User: What surface of the target, a protein adenylyltransferase, does this antibody Fv cover?

Target: MNAEEIKKKAVPILKRYGVARAGVFGSMARGDAGAGSDVDILVELPKGASLLDLAGLKIELEGGLGNEVDVLTYNSLYPLLKERILSEEVAIL

Starting design: VH: EVQLQQSGAELVRPGALVKLSCKASGFTITKYLLHWVKQRPEQGLELIGWIVAAVGGAIYDPKFQDKASITADTSSNTAYLQLSSLTSEDTAVYYCARMDPLSNDYWGQGTTLTVSS VL: DIKMTQSPSSMSASLGESVTITCKASRDIDKYVSWYQQKPWKSPKTLIYYADNLEDGVPSRFSGSGSGQDYSLTISSLESDDTATYYCLQSHKRPYTFGSGTKLELK

In silico complex, binder last:
């Protein structure tokens, strides 16, 4: 599964959660994903969204993609990793 | 095979509390969102809310925020709908469902609740 | 709340005819609409999701269409088994809301 395929399947789900900005990072973004690799997605949640909304989004994305999905927000990135993650990010929304 | 098996019919008095159950088989409830739907004969279908069983939290339609409590027991793979302060307006069939806007839905058989004075 | 105005509320049609049921949303719902069939004393059955995608196991005589605020379910070549009540549901914005239903009877 590549970033374009992830975009096609994920964008309808992301929009239902009010997400306006999202990107793929990690092995799927670099193109070196193996069998069983997680899909790593950065999202910008709308104002007022809760951790429950984030958990629900993760569940729906996993169902839609048929893969384990790690969903992070841009504000939750560790400072030491933030620059690398953002540099490899492939925008999908 | 995905199945949702709901508890049996309930006859209760106004002001009471009732807890309806929905046992899942063929999938693990922590992997999906489970929904509850109310149907009254003249009112059609209404979504009550759904549960994110993986974290034990539920999201409600505001109309049901003070009426309904949705919980899950992951060890028994079962979701629950608790309805409080029952009135005749709560007389309905209640469905649990695994709904997905982008793929297959699975519905339980429904539980009839009758609130009678 | 997004209101779903479903029409007609009831209809009669003959075997082999084609019928169309409509739902109009009070604002743009970006194809986040599902269609359900419900027979008396049975749970709802999903027919269509995301406006025009057929649920697995649903006959191809069922089809969905629409965009923006206007959506429809078409049943071509009606069969006796199609006697049911049909509902739309918007899942664009919470609270998610159903249409009021269309009761379809065969003449």
């Amino acid at each position: 599964m590549n970033a374009e395929e992830i975009k096609k399947k994920a964008v309808p789900i992301l929009k239902r959660y009010g997400v306006a900005r999202a990107g793929v990072f990690g092995s799927m973004a670099r193109g070196d994903a193996g069998a069983g690799s997680d899909v790593d997605i950065l999202v910008e949640l709308p104002k007022g969204a809760s951790l429950l909304d984030l958990a629900g989004l993760k569940i729906e994305l996993e169902g839609g993609l048929g893969n384990e999905v790690d969903v992070l927000t841009y504000n939750s990135l560790y400072p030491l990793l933030k620059e690398r993650i953002l540099s490899e990010e492939v925008a999908i929304l | 095979e995905v199945q949702l098996q709901q508890s049996g019919a309930e006859l209760v008095r106004p002001g009471a509390l009732v807890k309806l159950s929905c046992k899942a088989s063929g999938f693990t409830i922590t992997k999906y969102l489970l929904h509850w739907v109310k149907q009254r004969p003249e009112q059609g279908l209404e979504l009550i809310g759904w549960i994110v069983a993986a974290v034990g939290g539920a999201i409600y339609d505001p109309k049901f925020q003070d009426k309904a409590s949705i919980t899950a027991d992951t060890s028994s793979n079962t979701a629950y709908l608790q309805l409080s302060s029952l009135t005749s307006e709560d007389t309905a069939v209640y469905y649990c469902a695994r709904m997905d806007p982008l793929s297959n839905d699975y519905w339980g058989q429904g539980t009839t609740l009758t609130v009678s004075s | 709340d997004i209101k779903m105005t479903q029409s007609p509320s009831s209809m009669s049609a003959s075997l082999g005819e084609s019928v169309t049921i409509t739902c109009k949303a009070s604002r743009d719902i970006d194809k986040y609409v599902s269609w359900y069939q419900q027979k008396p004393w049975k749970s709802p059955k999903t027919l269509i999701y995301y406006a025009d995608n057929l649920e697995d196991g649903v006959p191809s005589r069922f089809s969905g269409s629409g965009s923006g605020q206007d959506y429809s379910l078409t049943i071509s070549s009606l069969e006796s088994d199609d006697t049911a009540t049909y509902y739309c549901l918007q899942s664009h914005k919470r609270p998610y809301t159903f249409g009021s239903g269309t009761k379809l009877e065969l003449k």

Reply: It covers two helical stretches, one bearing P12, I13 and R16, the other running from L52 to E60. Binder residues carry H: or L: for the heavy or light chain, target residues have no prefix, and numbering is sequential along each chain. All structures and binding outcomes here are computed rather than measured. Each variant is built on and compared with the incumbent, the best design so far.

User: What does H:G57→D do in CDR-H2?

Reply: It is predicted to be harmful. The glycine only grazes L52, and with aspartate no reliable complex emerges. A charge may sit poorly beside that leucine, or the loop may need glycine.

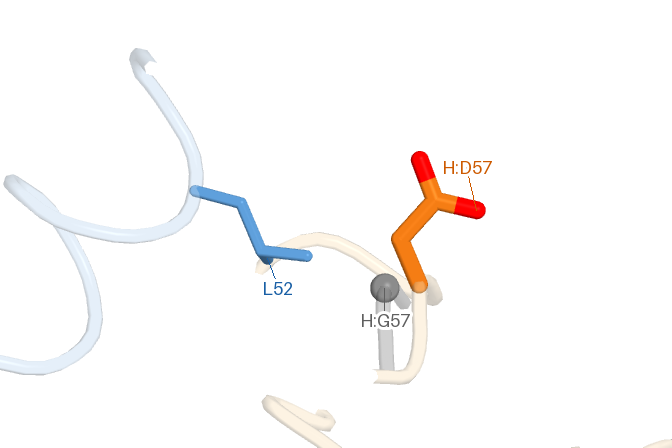
H:G57→D beside L52, with the old side chain gray, the new one orange and target residues blue. The close-ups each come from a single predicted structure, whose polar contacts are dashed; some don't hold up in repeat predictions, and the text doesn't count them.

User: And L:Y96→G in CDR-L3?

Reply: Computed binding drops sharply. The tyrosine hydrogen-bonds to R16, while the glycine variant has no trustworthy placement. Removing the ring may leave a hollow in the binding site.

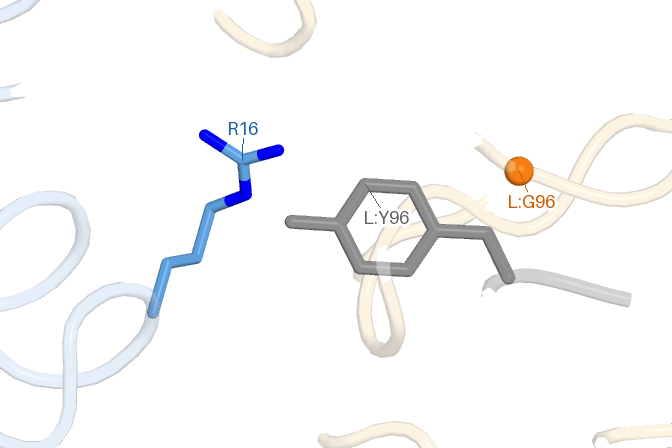
L:Y96→G near R16.

User: What about H:L34→I/H:M99→F/H:P101→L?

Reply: This variant is far superior by the score and becomes the incumbent. In CDR-H3, proline rests on R16 alone, whereas H:L101 also covers P12 and I13. H:L102 gains K9 and L:Y50 gains P12. R16 gains a hydrogen bond from L:S91 and loses the one from L:Y96, and H:D100 no longer crowds the like-charged E60. Broader nonpolar contact plausibly helps, but the other two replacements, though without steady target contact, may share the credit.

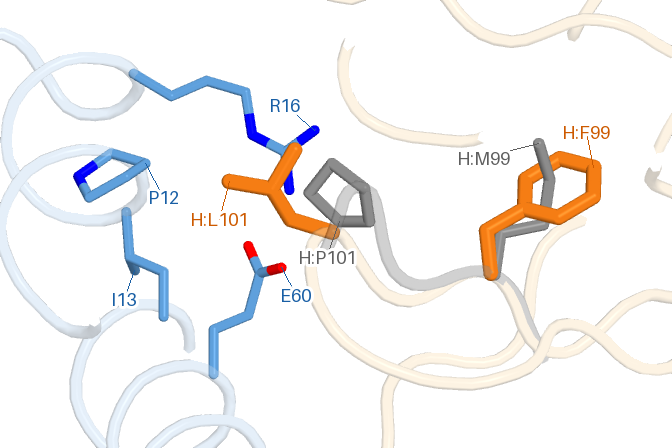
H:P101→L/H:M99→F with P12, I13, R16 and E60.

User: How does H:L33→K fare in CDR-H1?

Reply: The predicted effect is negative. Leucine lies against I59 and E60. Lysine makes a salt bridge to E60 and a hydrogen bond to Y17, but gives up I59 and approaches the positive R16. Those costs apparently outweigh the new bonds.

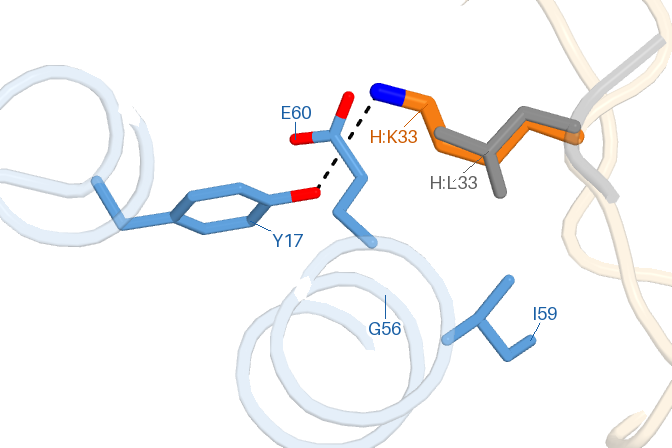
H:L33→K with Y17, G56, I59 and E60.

User: And H:A58→L/H:L102→Y/L:Y32→F?

Reply: Together they are predicted to be very harmful. H:L58 meets L52 more fully than alanine does, but H:I59 loses that contact. H:Y102 keeps K9 and I13 and adds a hydrogen bond to the K9 backbone. In CDR-L1, phenylalanine preserves the packing but loses tyrosine's hydrogen bonds to the P12 and R16 backbone. That loss is a suspect, though no replacement is isolated.

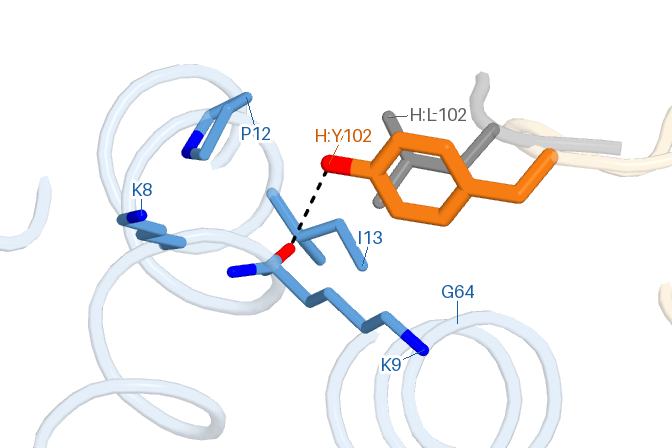
H:L102→Y with K8, K9, P12, I13 and G64.

User: What happens with H:L33→D/H:L102→M/L:Y32→F?

Reply: Computed binding falls steeply. With no dependable complex, the new contacts are unknown. Aspartate puts a negative charge where leucine meets I59 and E60, methionine replaces the leucine on K9 and I13, and the tyrosine hydroxyl disappears. Any of these could contribute.

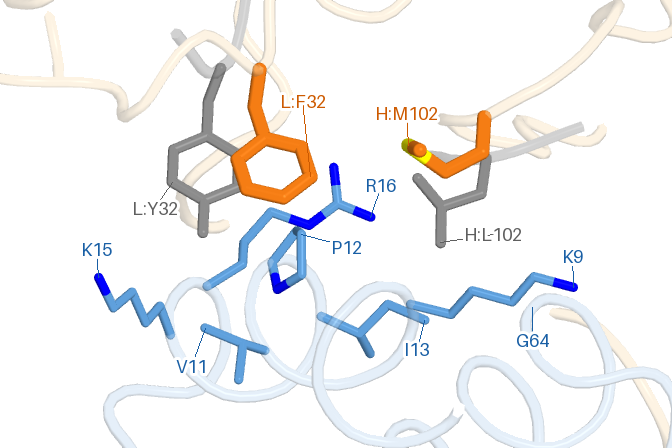
L:Y32→F/H:L102→M overlaid on the earlier design's pose, near K9, P12, I13 and R16.

User: What about H:V55→A in CDR-H2?

Reply: It is predicted to be helpful and is carried forward. Valine presses against the target's A55, while alanine only brushes that residue and L52. The contacts do not explain the gain, though a smaller side chain may ease the fit.

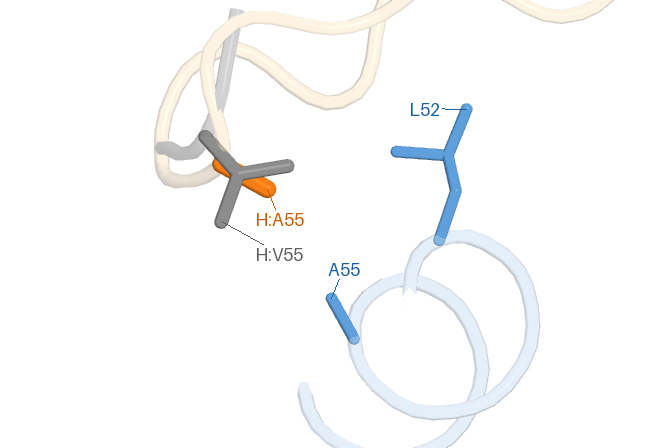
H:V55→A beside the target's L52 and A55.

User: And L:Y96→L?

Reply: It is much inferior by the score. The incumbent's tyrosine only skims R16, and leucine makes no lasting contact. Elsewhere, H:L102 loses K9 and I13, L:Y32 loses its bond to P12, and L:R94 nears the like-charged R16. Given the glycine result too, the ring probably supports the surrounding loops.

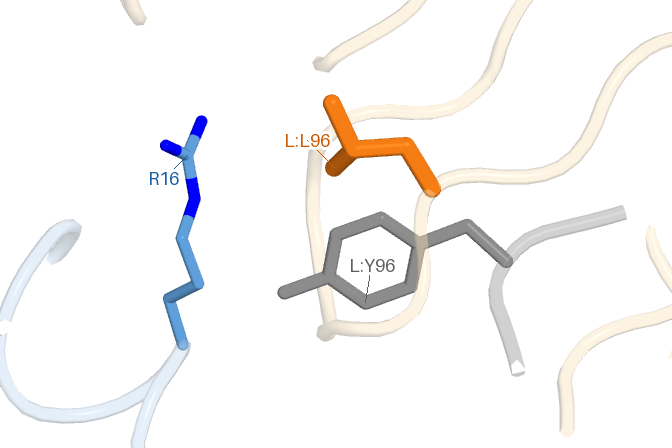
L:Y96→L near R16.

User: What does H:G57→S do?

Reply: The predicted effect is strongly negative. Serine touches L52 more than glycine does, so lost contact is no explanation. Since aspartate also loses, the loop may need glycine's backbone freedom or tiny size.

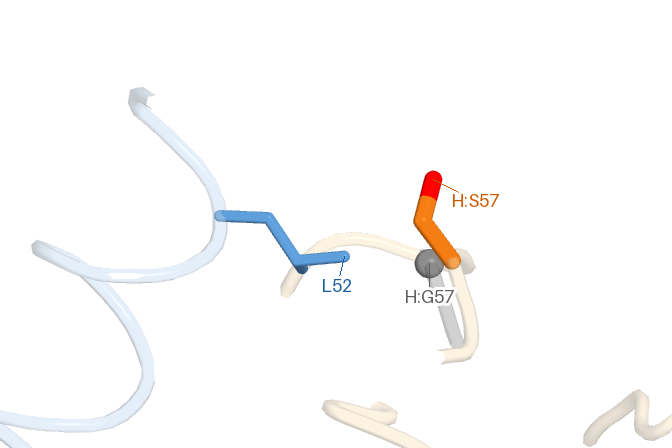
H:G57→S beside L52.

User: How about L:Y32→W?

Reply: Computed binding goes down a long way. Tryptophan still lies on P12 and R16 but drops the hydrogen bond to the P12 backbone. H:L101 trades P12 for E60, and L:S91 loses its bond to R16. The larger ring seems to unsettle its neighbors.

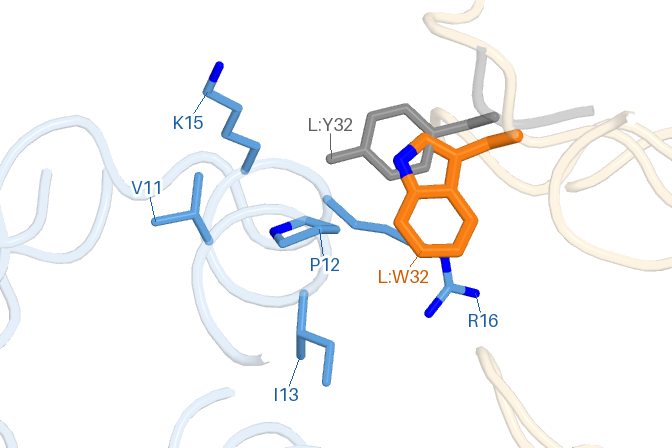
L:Y32→W with V11, P12, I13, K15 and R16.

User: And H:A58→W/L:D30→Q/L:Y96→D?

Reply: The combination is far inferior by the score. Tryptophan, like alanine, hardly reaches L52, and glutamine loses aspartate's faint contact with K15. L:D96 forms a salt bridge to R16, which L:S91 now bonds through its backbone instead. The charge pair does not rescue the variant, perhaps because the ring is missing again, but blame cannot be divided.

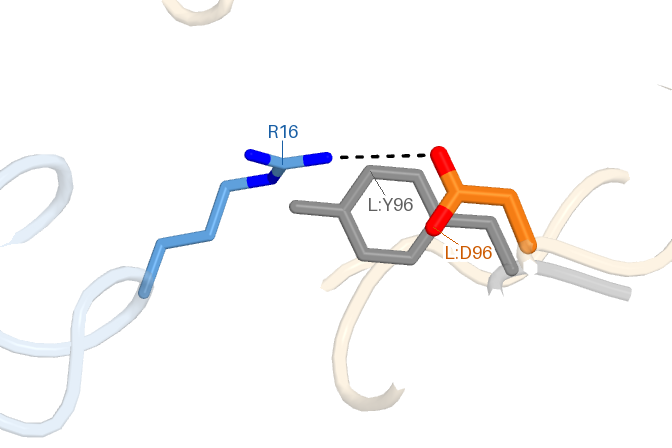
L:Y96→D with R16.

User: What about H:L101→N/L:Y32→F/L:Y96→K?

Reply: These are predicted to be highly harmful. Asparagine gains hydrogen bonds to R16 and E60 but gives up leucine's contact with P12. Phenylalanine adds K15 but loses the P12 backbone bond, and lysine brings positive charge next to R16. Each has a plausible cost, and none is tested alone.

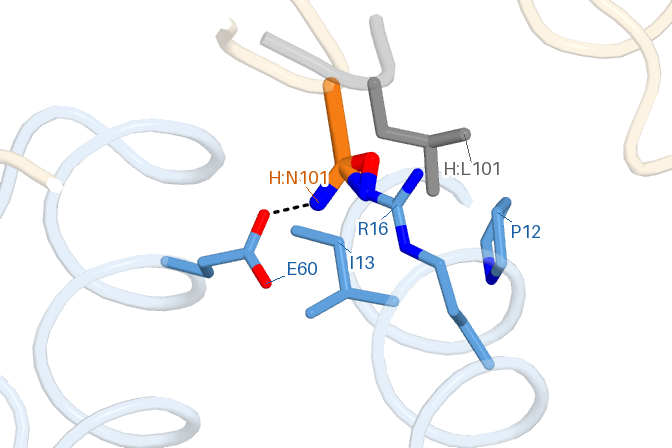
H:L101→N with P12, I13, R16 and E60.

User: And L:S91→G in CDR-L3?

Reply: Computed binding goes down markedly. Serine hydrogen-bonds to R16, whereas glycine scarcely meets it, and L:Y32 loses its packing there too. The small hydroxyl probably holds the arginine where other residues can cover it.

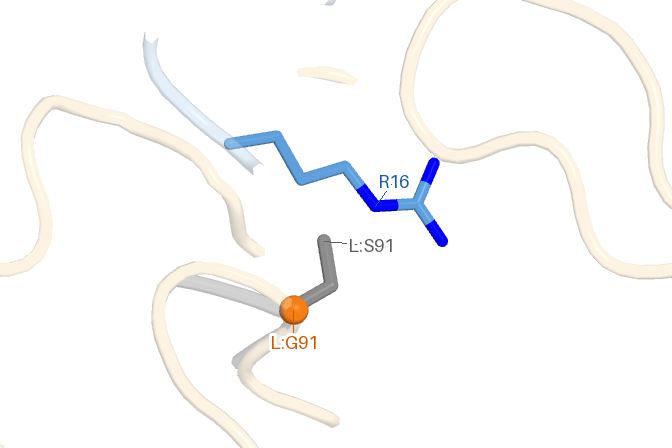
L:S91→G beside R16.

User: What does H:D100→M do in CDR-H3?

Reply: The predicted effect is positive, making this the incumbent. Aspartate has no steady contact, while methionine settles against I59 and E60. The H:L101 backbone gains a hydrogen bond to E60, and H:S103 gains one to the G63 backbone. A flexible, uncharged side chain likely suits this greasy and acidic patch, letting the loop sit closer.

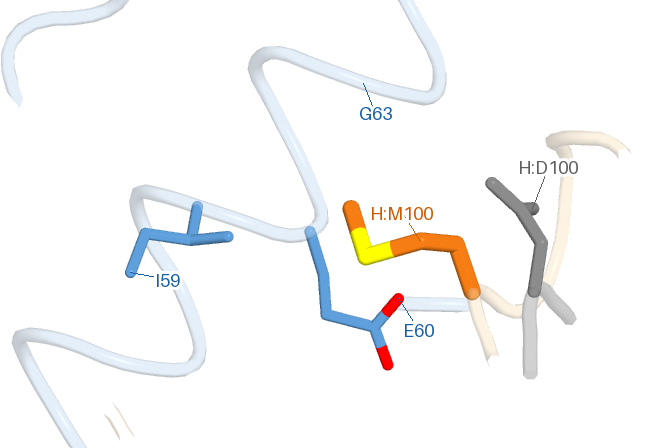
H:D100→M with I59, E60 and G63.

User: How does L:Y32→W fare on this incumbent?

Reply: It is inferior by the score here too. Tryptophan keeps P12 and R16 but again lacks the bond to the P12 backbone. H:L101 leaves P12 and I13 while gaining E60. New bonds from the L:S91 and L:H92 backbones to R16 apparently fail to compensate.

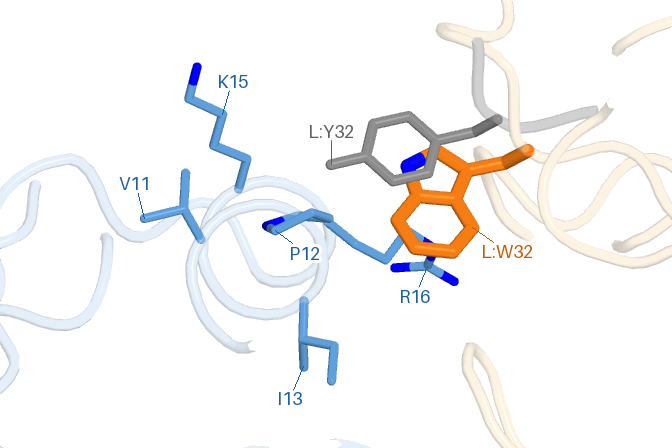
L:Y32→W near P12, I13 and R16.

User: And H:Y32→F/L:Y32→R/L:Y50→F?

Reply: The predicted effect is heavily negative. Both phenylalanines behave like the tyrosines they replace, with H:F32 grazing I59 and L:F50 resting on P12. Arginine keeps the P12 backbone bond but shifts its packing from R16 to K15, and H:S103 loses its bond to G63. Adding positive charge beside two basic residues may be costly, though the replacements are not separated.

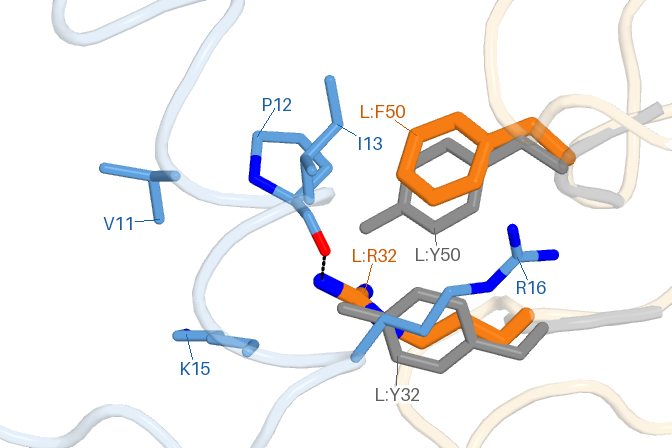
L:Y32→R/L:Y50→F with V11, P12, I13, K15 and R16.

User: Which design is best overall?

Reply: The one carrying H:L34→I/H:V55→A/H:M99→F/H:D100→M/H:P101→L. It is far superior to the start by the score, and its interface is confidently predicted.

Final design: VH: EVQLQQSGAELVRPGALVKLSCKASGFTITKYLIHWVKQRPEQGLELIGWIVAAAGGAIYDPKFQDKASITADTSSNTAYLQLSSLTSEDTAVYYCARFMLLSNDYWGQGTTLTVSS VL: DIKMTQSPSSMSASLGESVTITCKASRDIDKYVSWYQQKPWKSPKTLIYYADNLEDGVPSRFSGSGSGQDYSLTISSLESDDTATYYCLQSHKRPYTFGSGTKLELK

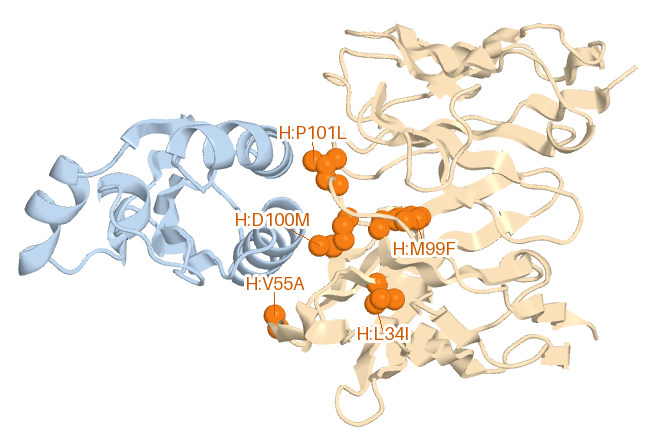
The whole final complex, with the target pale blue, the binder pale orange and side chains that differ from the start as orange spheres.

User: What does this target want from a binder?

Reply: The predictions favor nonpolar side chains across both helices: H:L101 and H:L102 over K9, P12, I13 and R16, H:L33 and H:M100 on I59 and E60, and H:V52 and H:I59 on L52. They favor tyrosine at L:32 to pack and reach the P12 backbone, serine at L:91 to hold R16, and tyrosine at L:96, probably as support. Salt bridges complete the modelled interface, from H:K31 to E62 and E68 and from L:R94 to D53, though no variant tests them.

The predictions also favor small residues in CDR-H2, alanine at H:55 and glycine at H:57. They argue against tryptophan at L:32, added positive charge near R16, an acid beside E60, and giving up nonpolar packing merely to gain a polar bond.